Substitutions in a nanobody directed at mannose-6-phosphate isomerase

The nanobody covered a patch of β-strands and neighbouring loops on its target, mannose-6-phosphate isomerase from Methanopyri. This surface presented an exposed strand edge and several aliphatic side chains, bordered by polar and charged residues.

Target sequence: MTVSAEGERGPCGRVRELYSNDKVSVAEVSVRGEGEEHYHRRTFEVYYVIDGRGKVVLNGRPVDVGPGDVVAIEPGTRHKVIGNLRMLVVCIPPFDPEDVYRV

Starting nanobody sequence: EVKLVESGGGLVQPGGSLRLSCAASGGTADSDVMGWYRQTPGKQRDLVADISDVGSTNYGDSVKGRFTISRDNTKNTVYLQMNSLKPEDTAVYYCARTLIIRIRRGYRIRGYWGQGTQVTVSS

Folding the sequences together gives this model.
């Protein structure tokens, strides 16, 4: 049986949810180019870069990221991702599309 | 520990000007972003303007062309020049500082807020 994962477009790129419970969600996110800038009011996010190179722009300030880097993003921080990156994204509480505010 | 000391708020007539200052002390970071948000009762804090340690700026749409943010890195102080003030600019203005801290593998972000200063634009 062939299993293919269908990624959905999200604010950071294509998103494939890997795990979720009442406390945390974990997704694999692939970005090619420039993601949409957004922020969350409640959700704390941790990015772990699996592969690729790029930048995370934090309140307008870009920082360079590559494989093995972690970026912890507190609620209220405007952020976007630029580059060709595959990342693990952990959301606490779990990812909520109603808690995504576009800039 | 990070401290943010705001000054410069007050009462002003429409069309007038004010200059806000925010001096930051404490905190160790590789880079930061400082600026102002504003809040009216019952609403969320909205970005007014911010400026990074390397001079990159962002402005809220309603203040573009009227407000100018600037920064003195030697004093770790950010300034907001507010011109052509309108009654809609009435709000509590909060200084905000986002520290971007390089850790062993990656970055940690820490946000801090000042106590707020009232700006009132009234005829």
């Amino acid at each position: 049986m062939t299993v293919s994962a269908e990624g959905e477009r999200g604010p950071c790129g294509r998103v494939r949810e890997l795990y979720s419970n009442d406390k945390v969600s974990v997704a694999e996110v692939s970005v090619r180019g420039e993601g949409e800038e957004h922020y969350h009011r409640r959700t704390f996010e941790v990015y772990y870069v699996i592969d690729g190179r790029g930048k995370v722009v934090l309140n307008g300030r870009p920082v360079d990221v590559g494989p093995g880097d972690v970026v912890a993003i507190e609620p209220g921080t405007r952020h976007k991702v630029i580059g060709n990156l595959r990342m693990l994204v952990v959301c606490i509480p779990p990812f909520d599309p109603e808690d995504v505010y576009r800039v | 520990e990070v401290k943010l000391v705001e000054s410069g708020g007050g009462l002003v007539q429409p069309g007038g000007s004010l200059r806000l200052s925010c001096a930051a002390s404490g905190g160790t970071a590789d880079s930061d972003v400082m600026g102002w948000y504003r809040q009216t009762p019952g609403k969320q804090r909205d970005l007014v303007a911010d400026i990074s340690d390397v001079g990159s700026t962002n402005y809220g749409d309603s203040v573009k062309g009227r407000f100018t943010i600037s920064r003195d890195n030697t004093k770790n102080t950010v300034y907001l020049q507010m011109n052509s003030l309108k009654p809609e600019d009435t709000a509590v203005y909060y200084c905000a500082r986002t520290l971007i801290i390089r850790i062993r593998r990656g970055y940690r972000i820490r946000g801090y807020w000042g106590q707020g200063t009232q700006v009132t634009v009234s005829s």

Residues are numbered sequentially along each chain, not by an antibody scheme. In the starting design, the binder's CDR3 loop paired backbone to backbone with target Val70 and Ala72, while CDR2 formed salt bridges with target Arg61 and Arg78. All structures and binding outcomes described here were predicted computationally, and none was measured.

1. G111L replaced a CDR3 glycine that only grazed target Glu74. Given this substitution, the variant was expected to surpass the starting design in binding the target. Leu111 packed against target Gly76 and made a backbone hydrogen bond to Glu74, although binder Gln44 and Tyr107 each lost a hydrogen bond. Better coverage of this target loop probably outweighed those losses, and the variant became the running best.

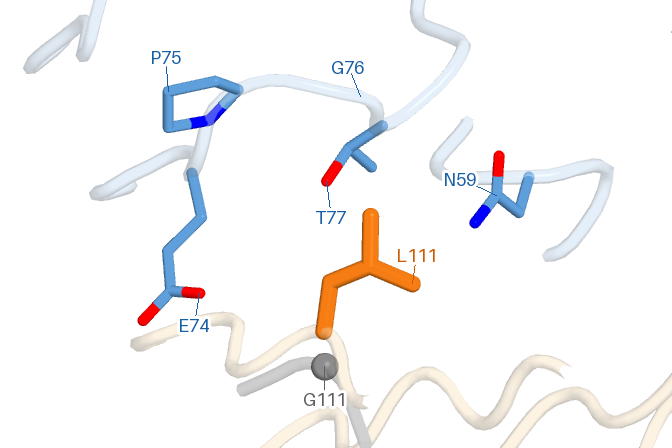
G111L beside target Glu74, Pro75 and Gly76, with the old side chain in gray, the new one in orange and target residues in blue. Dashes in these pictures mark polar contacts in a single prediction; the text counts only contacts that most of the models share.

2. L111A shortened the leucine lying against target Gly76. Against the running best, the variant lost heavily on predicted affinity. No reliable pose emerged, and Leu111 was kept. Lost packing may have contributed, but cannot be the whole explanation, since the still smaller glycine had supported a bound pose.

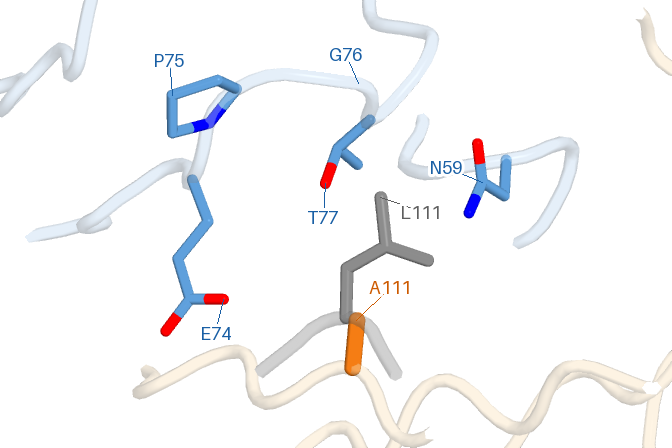
L111A with target Glu74, Gly76 and Thr77.

3. D53Y+N58D altered two CDR2 residues: Asp53, salt-bridged to target Arg61, and Asn58, in marginal contact with target Asn59, Gly60 and Arg78. The pair was predicted to weaken the interaction with the target. The binder shifted, with Asp58 hydrogen-bonding to target Tyr39 and forming a salt bridge with Arg41, while Tyr53 found no stable partner. The new contacts apparently did not repay the lost Arg61 bridge and framework packing. The two effects could not be separated, and neither substitution was kept.

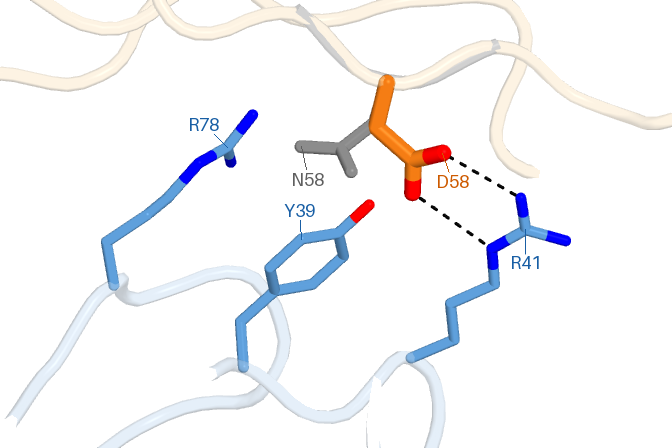
N58D near target Tyr39, Arg41 and Arg78, with the old binder superimposed on the new pose.

4. S31W enlarged a CDR1 serine that rested against target Arg61. The computed binding outcome, compared with the running best, was essentially unchanged. Trp31 packed against the same arginine, suggesting that there was room for the ring but little for it to gain. Ser31 was retained.

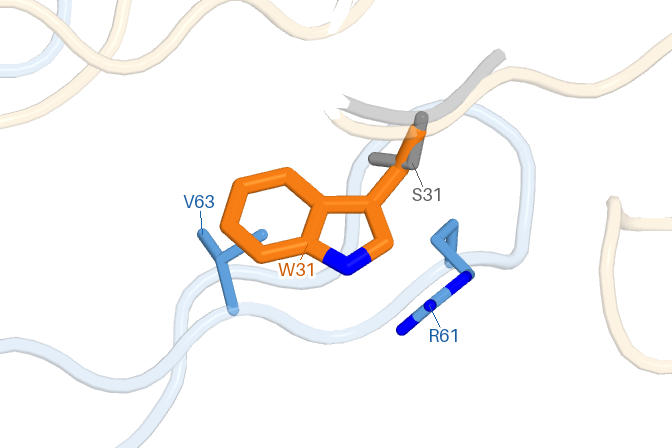
S31W with target Arg61 and Val63.

5. S31D placed an acid at the same position, where serine touched target Arg61. As a variant of the running best, it was modelled as an about equally effective binder. Asp31 added a salt bridge to that arginine, perhaps of little value because binder Asp53 already paired with it. The substitution was not carried forward.

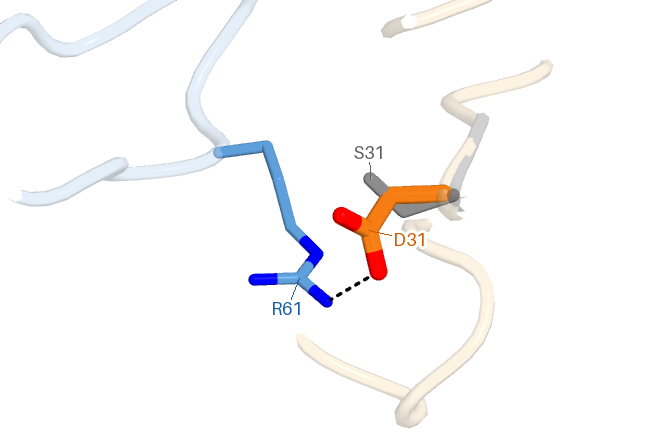
S31D with target Arg61.

6. S56N changed a CDR2 serine that had no persistent contact with the target. With this substitution, the variant was expected to bind more strongly than the running best, and replaced it. Asn56 only brushed target Gly60, Arg61 and Pro62, and binder Leu111 lost its backbone hydrogen bond to target Glu74. The contacts did not explain the gain.

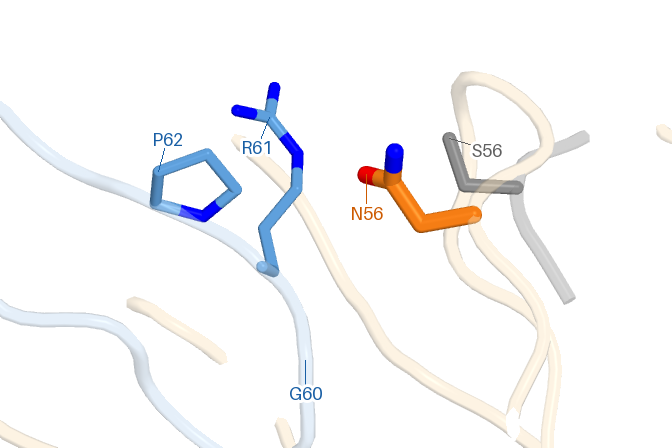
S56N near target Gly60, Arg61 and Pro62.

7. Y107M replaced the CDR3 tyrosine that packed against target Val63 and paired through its backbone with Val70 and Ala72. Against the running best, the variant lost by a wide margin on predicted affinity and was set aside. It could not be placed on the target with confidence. A flexible methionine may have been a poor substitute for a rigid ring in supporting the paired strand.

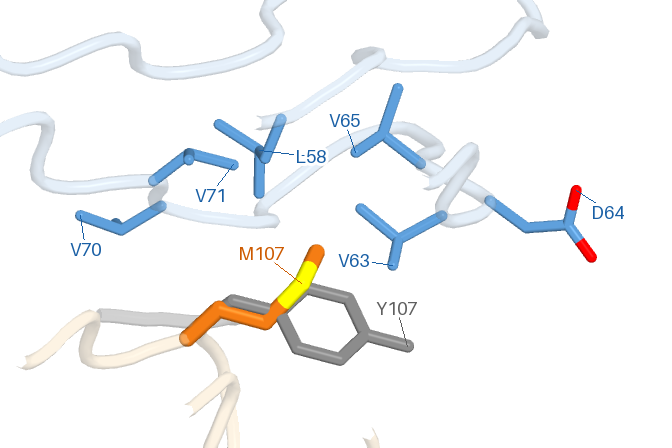
Y107M among target Leu58, Val63, Val70 and Val71.

8. V33S+I109V changed CDR1 Val33, which lay against target Asn59, and CDR3 Ile109, which touched target Leu58 and paired with the Ala72 backbone. Together they were predicted to strengthen the interaction, and both entered the running best. Ser33 added a hydrogen bond to the target Asn59 backbone, while Val109 kept the isoleucine's contacts and also met target Thr77. Binder Tyr37 gained contacts with target Asn59 and Arg78, as did binder Ile103 with target Val70. The smaller side chains may have allowed closer seating, but neither was tested alone.

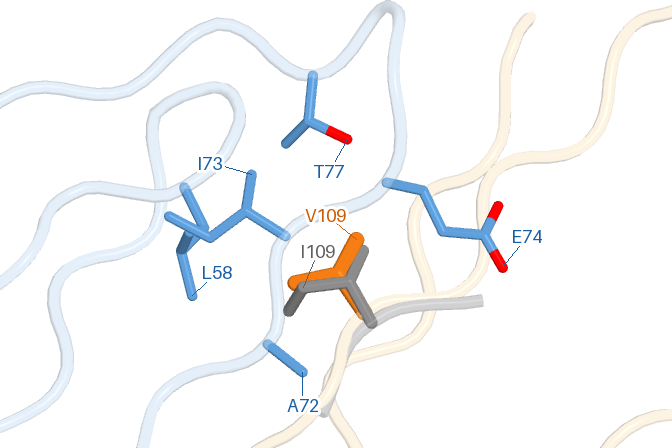
I109V with target Leu58, Ala72 and Thr77.

9. D53N neutralized the aspartate that formed a salt bridge with target Arg61. The computed binding outcome, relative to the running best, was a loss. Asn53 still hydrogen-bonded to the arginine and was similar in size, so the missing negative charge was the likely cause. Asp53 stayed.

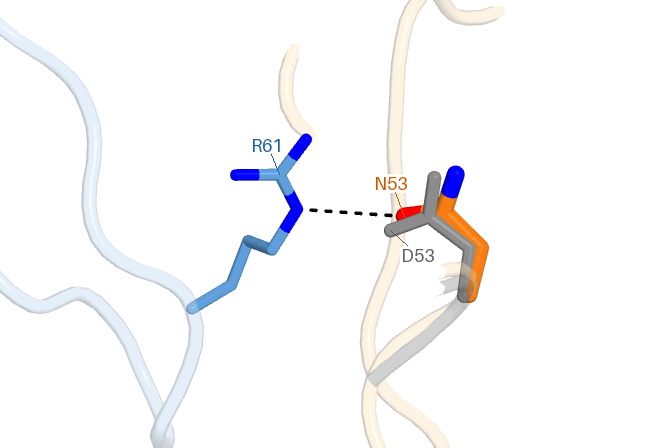
D53N with target Arg61.

10. N56V+Y107I replaced Asn56, at the fringe of target Gly60, Arg61 and Pro62, and Tyr107, whose side chain met target Val63. The variant was modelled as a much weaker binder than the running best and was dropped. Val56 only skimmed target Gly60. Ile107 kept the backbone pairing and touched target Val63 and Val71, but binder Ile103 and Arg105 lost contacts. Removal of the ring plausibly unsettled CDR3, although a cost from N56V could not be excluded.

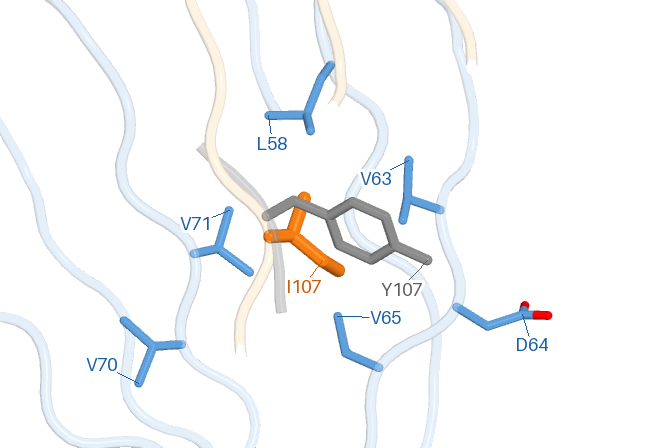
Y107I with target Val63, Val70 and Val71.

11. Y107M again replaced the tyrosine against target Val63, now in a binder carrying Ser33 and Val109. Given this substitution, the variant was expected to fall far short of the running best in binding. Met107 still touched target Val63 and paired with Val70, but its backbone bond to Ala72 was gone, as was packing by binder Gln44 and Ile103. Hydrophobicity alone therefore seemed insufficient, and Tyr107 was kept.

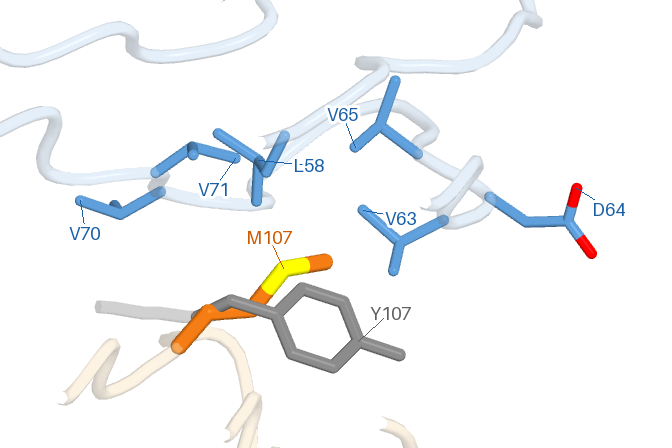
Y107M with target Val63, Val65 and Val70.

12. S31E put a longer acid in place of the serine, which by now only grazed target Arg61. Against the running best, the variant roughly tied on predicted affinity and was not adopted. Glu31 packed against the arginine and formed a salt bridge with it. As with tryptophan and aspartate, contact from this position appeared to add little.

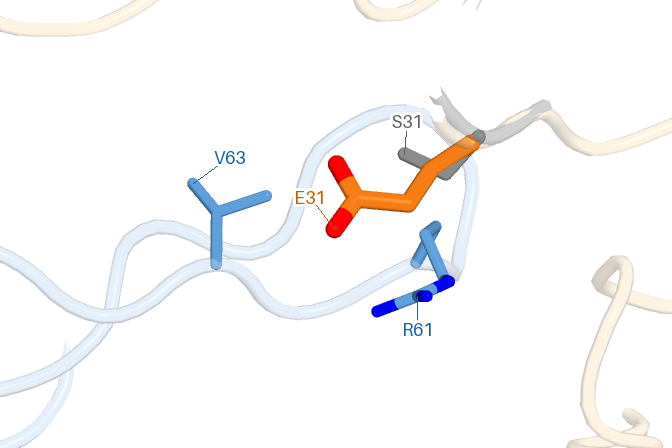
S31E with target Arg61 and Val63.

13. R108A truncated a CDR3 arginine in slight contact with target Ala72. The substitution was predicted to leave the interaction largely unaffected. Ala108 made the same slight contact, implying that the long, charged side chain contributed little to the interface. The running best was unchanged.

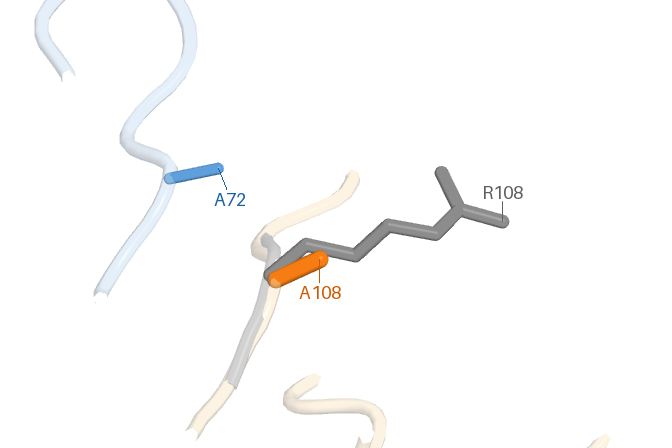
R108A with target Ala72.

14. T98S+R110Y altered CDR3 Thr98, which packed against and hydrogen-bonded to target Asn59, and Arg110, salt-bridged to target Glu74. With the running best as the point of comparison, the computed outcome was a loss of binding. Ser98 preserved the threonine's contacts, whereas Tyr110 scarcely reached target Glu74 and binder Leu111 lost its backbone bond to that residue. Disengagement from the glutamate was the likelier cause, though neither substitution was isolated. Both were discarded.

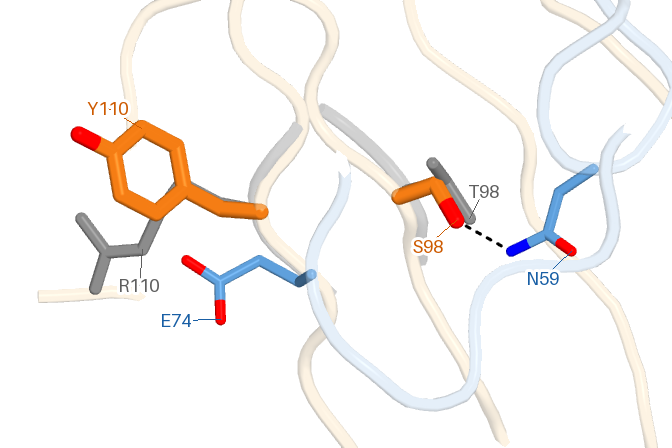
T98S+R110Y with target Asn59 and Glu74.

15. Y107F removed the hydroxyl from the tyrosine lying against target Val63. As a variant of the running best, it was predicted to bind about equally well. Phe107 retained both the packing and the backbone pairing. Taken with the methionine and isoleucine variants, this pointed to the aromatic ring as the important feature. Tyr107 remained in place.

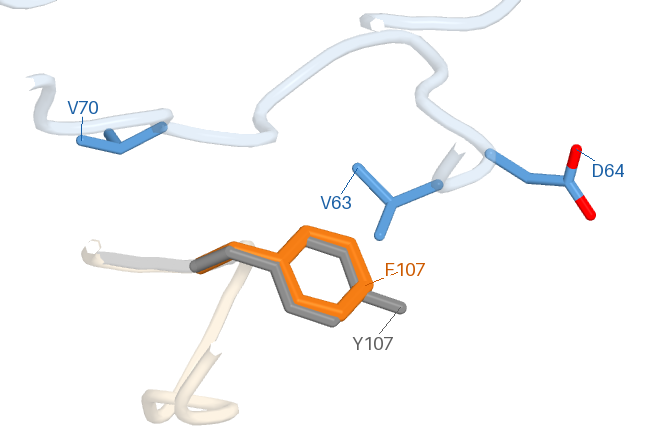
Y107F with target Val63, Asp64 and Val70.

16. R105G replaced a CDR3 arginine that formed a salt bridge with target Asp69, hydrogen-bonded to the Pro67 and Gly68 backbone, and paired with Val70. The variant was expected to bind far less well than the running best and was rejected. Gly105 kept only the backbone pairing, and binder Ile103 lost its packing against target Val70. The arginine probably anchored this end of the strand, and glycine may also have loosened the loop.

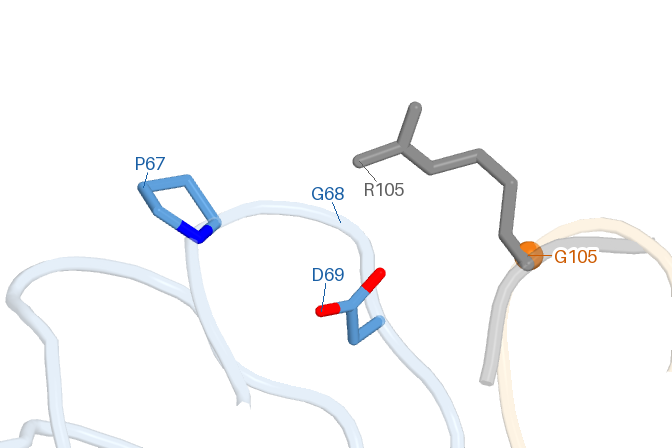
R105G with target Pro67, Gly68 and Asp69.

17. N58L+V109F changed Asn58, which lightly touched target Gly60 and Arg78, and Val109, which sat against target Leu58 and Thr77. Against the running best, the variant lost severely on predicted affinity, and neither substitution was kept. No dependable pose was obtained. Phenylalanine may have been too bulky for a site that accepted valine and isoleucine, but the role of N58L was unresolved.

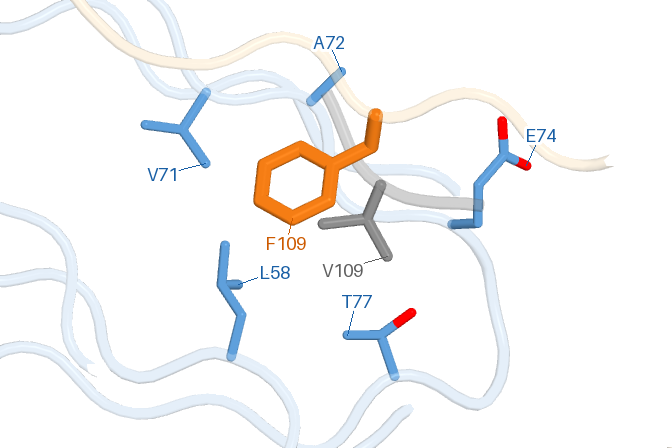
V109F among target Leu58, Ala72 and Thr77.

18. S52I enlarged a CDR2 serine that lay against target Arg61. The substitution was predicted to weaken the interaction greatly. Ile52 still touched the arginine, but binder Asp53 lost its salt bridge to it and binder Val54 lost its packing. The branched side chain probably crowded the arginine away from these partners, and Ser52 was retained.

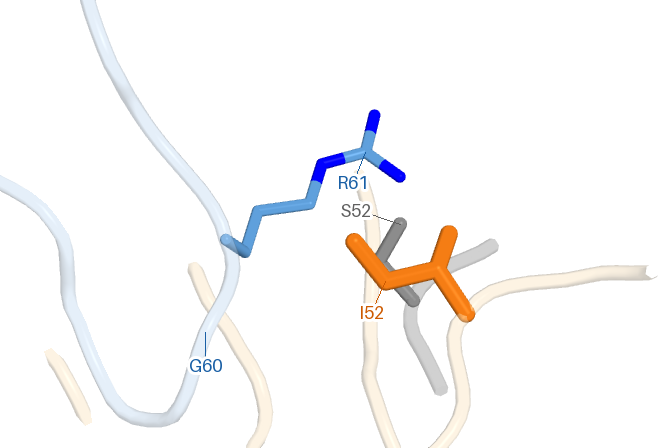
S52I with target Gly60 and Arg61.

The best design overall was variant 8, which carried V33S+S56N+I109V+G111L relative to the start. It was predicted to bind far better than the starting design, and its interface was modelled with confidence.

Final nanobody sequence: EVKLVESGGGLVQPGGSLRLSCAASGGTADSDSMGWYRQTPGKQRDLVADISDVGNTNYGDSVKGRFTISRDNTKNTVYLQMNSLKPEDTAVYYCARTLIIRIRRGYRVRLYWGQGTQVTVSS

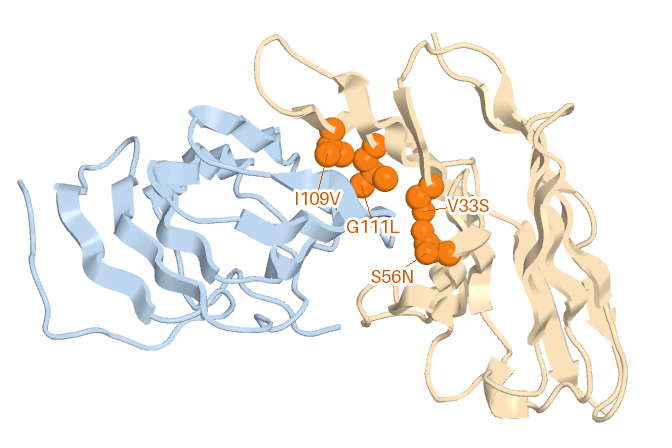
The final complex, with the target in pale blue, the binder in pale orange and side chains that differ from the start as orange spheres.

The predictions favored a binder whose CDR3 paired with the target strand at Val70 and Ala72, supported by an arginine at binder position 105, an aromatic ring at 107 and a compact aliphatic residue at 109. Further along, they favored binder Leu111 against target Gly76 and, less certainly, binder Arg110 opposite target Glu74. Target Arg61 was best served by a negative charge at binder position 53 and a small residue at 52. The best design also surrounded target Asn59 with hydrogen bonds from binder Ser33, Tyr37 and Thr98, and held target Arg78 with binder Asp50, though these contacts were not tested singly. Binder Asn56 was favored for no evident structural reason, while positions 31 and 108 tolerated change without benefit. The models argued against removing the ring at 107, cutting back the side chain at 105 or 111, neutralizing 53, or adding bulk at 52 and possibly 109.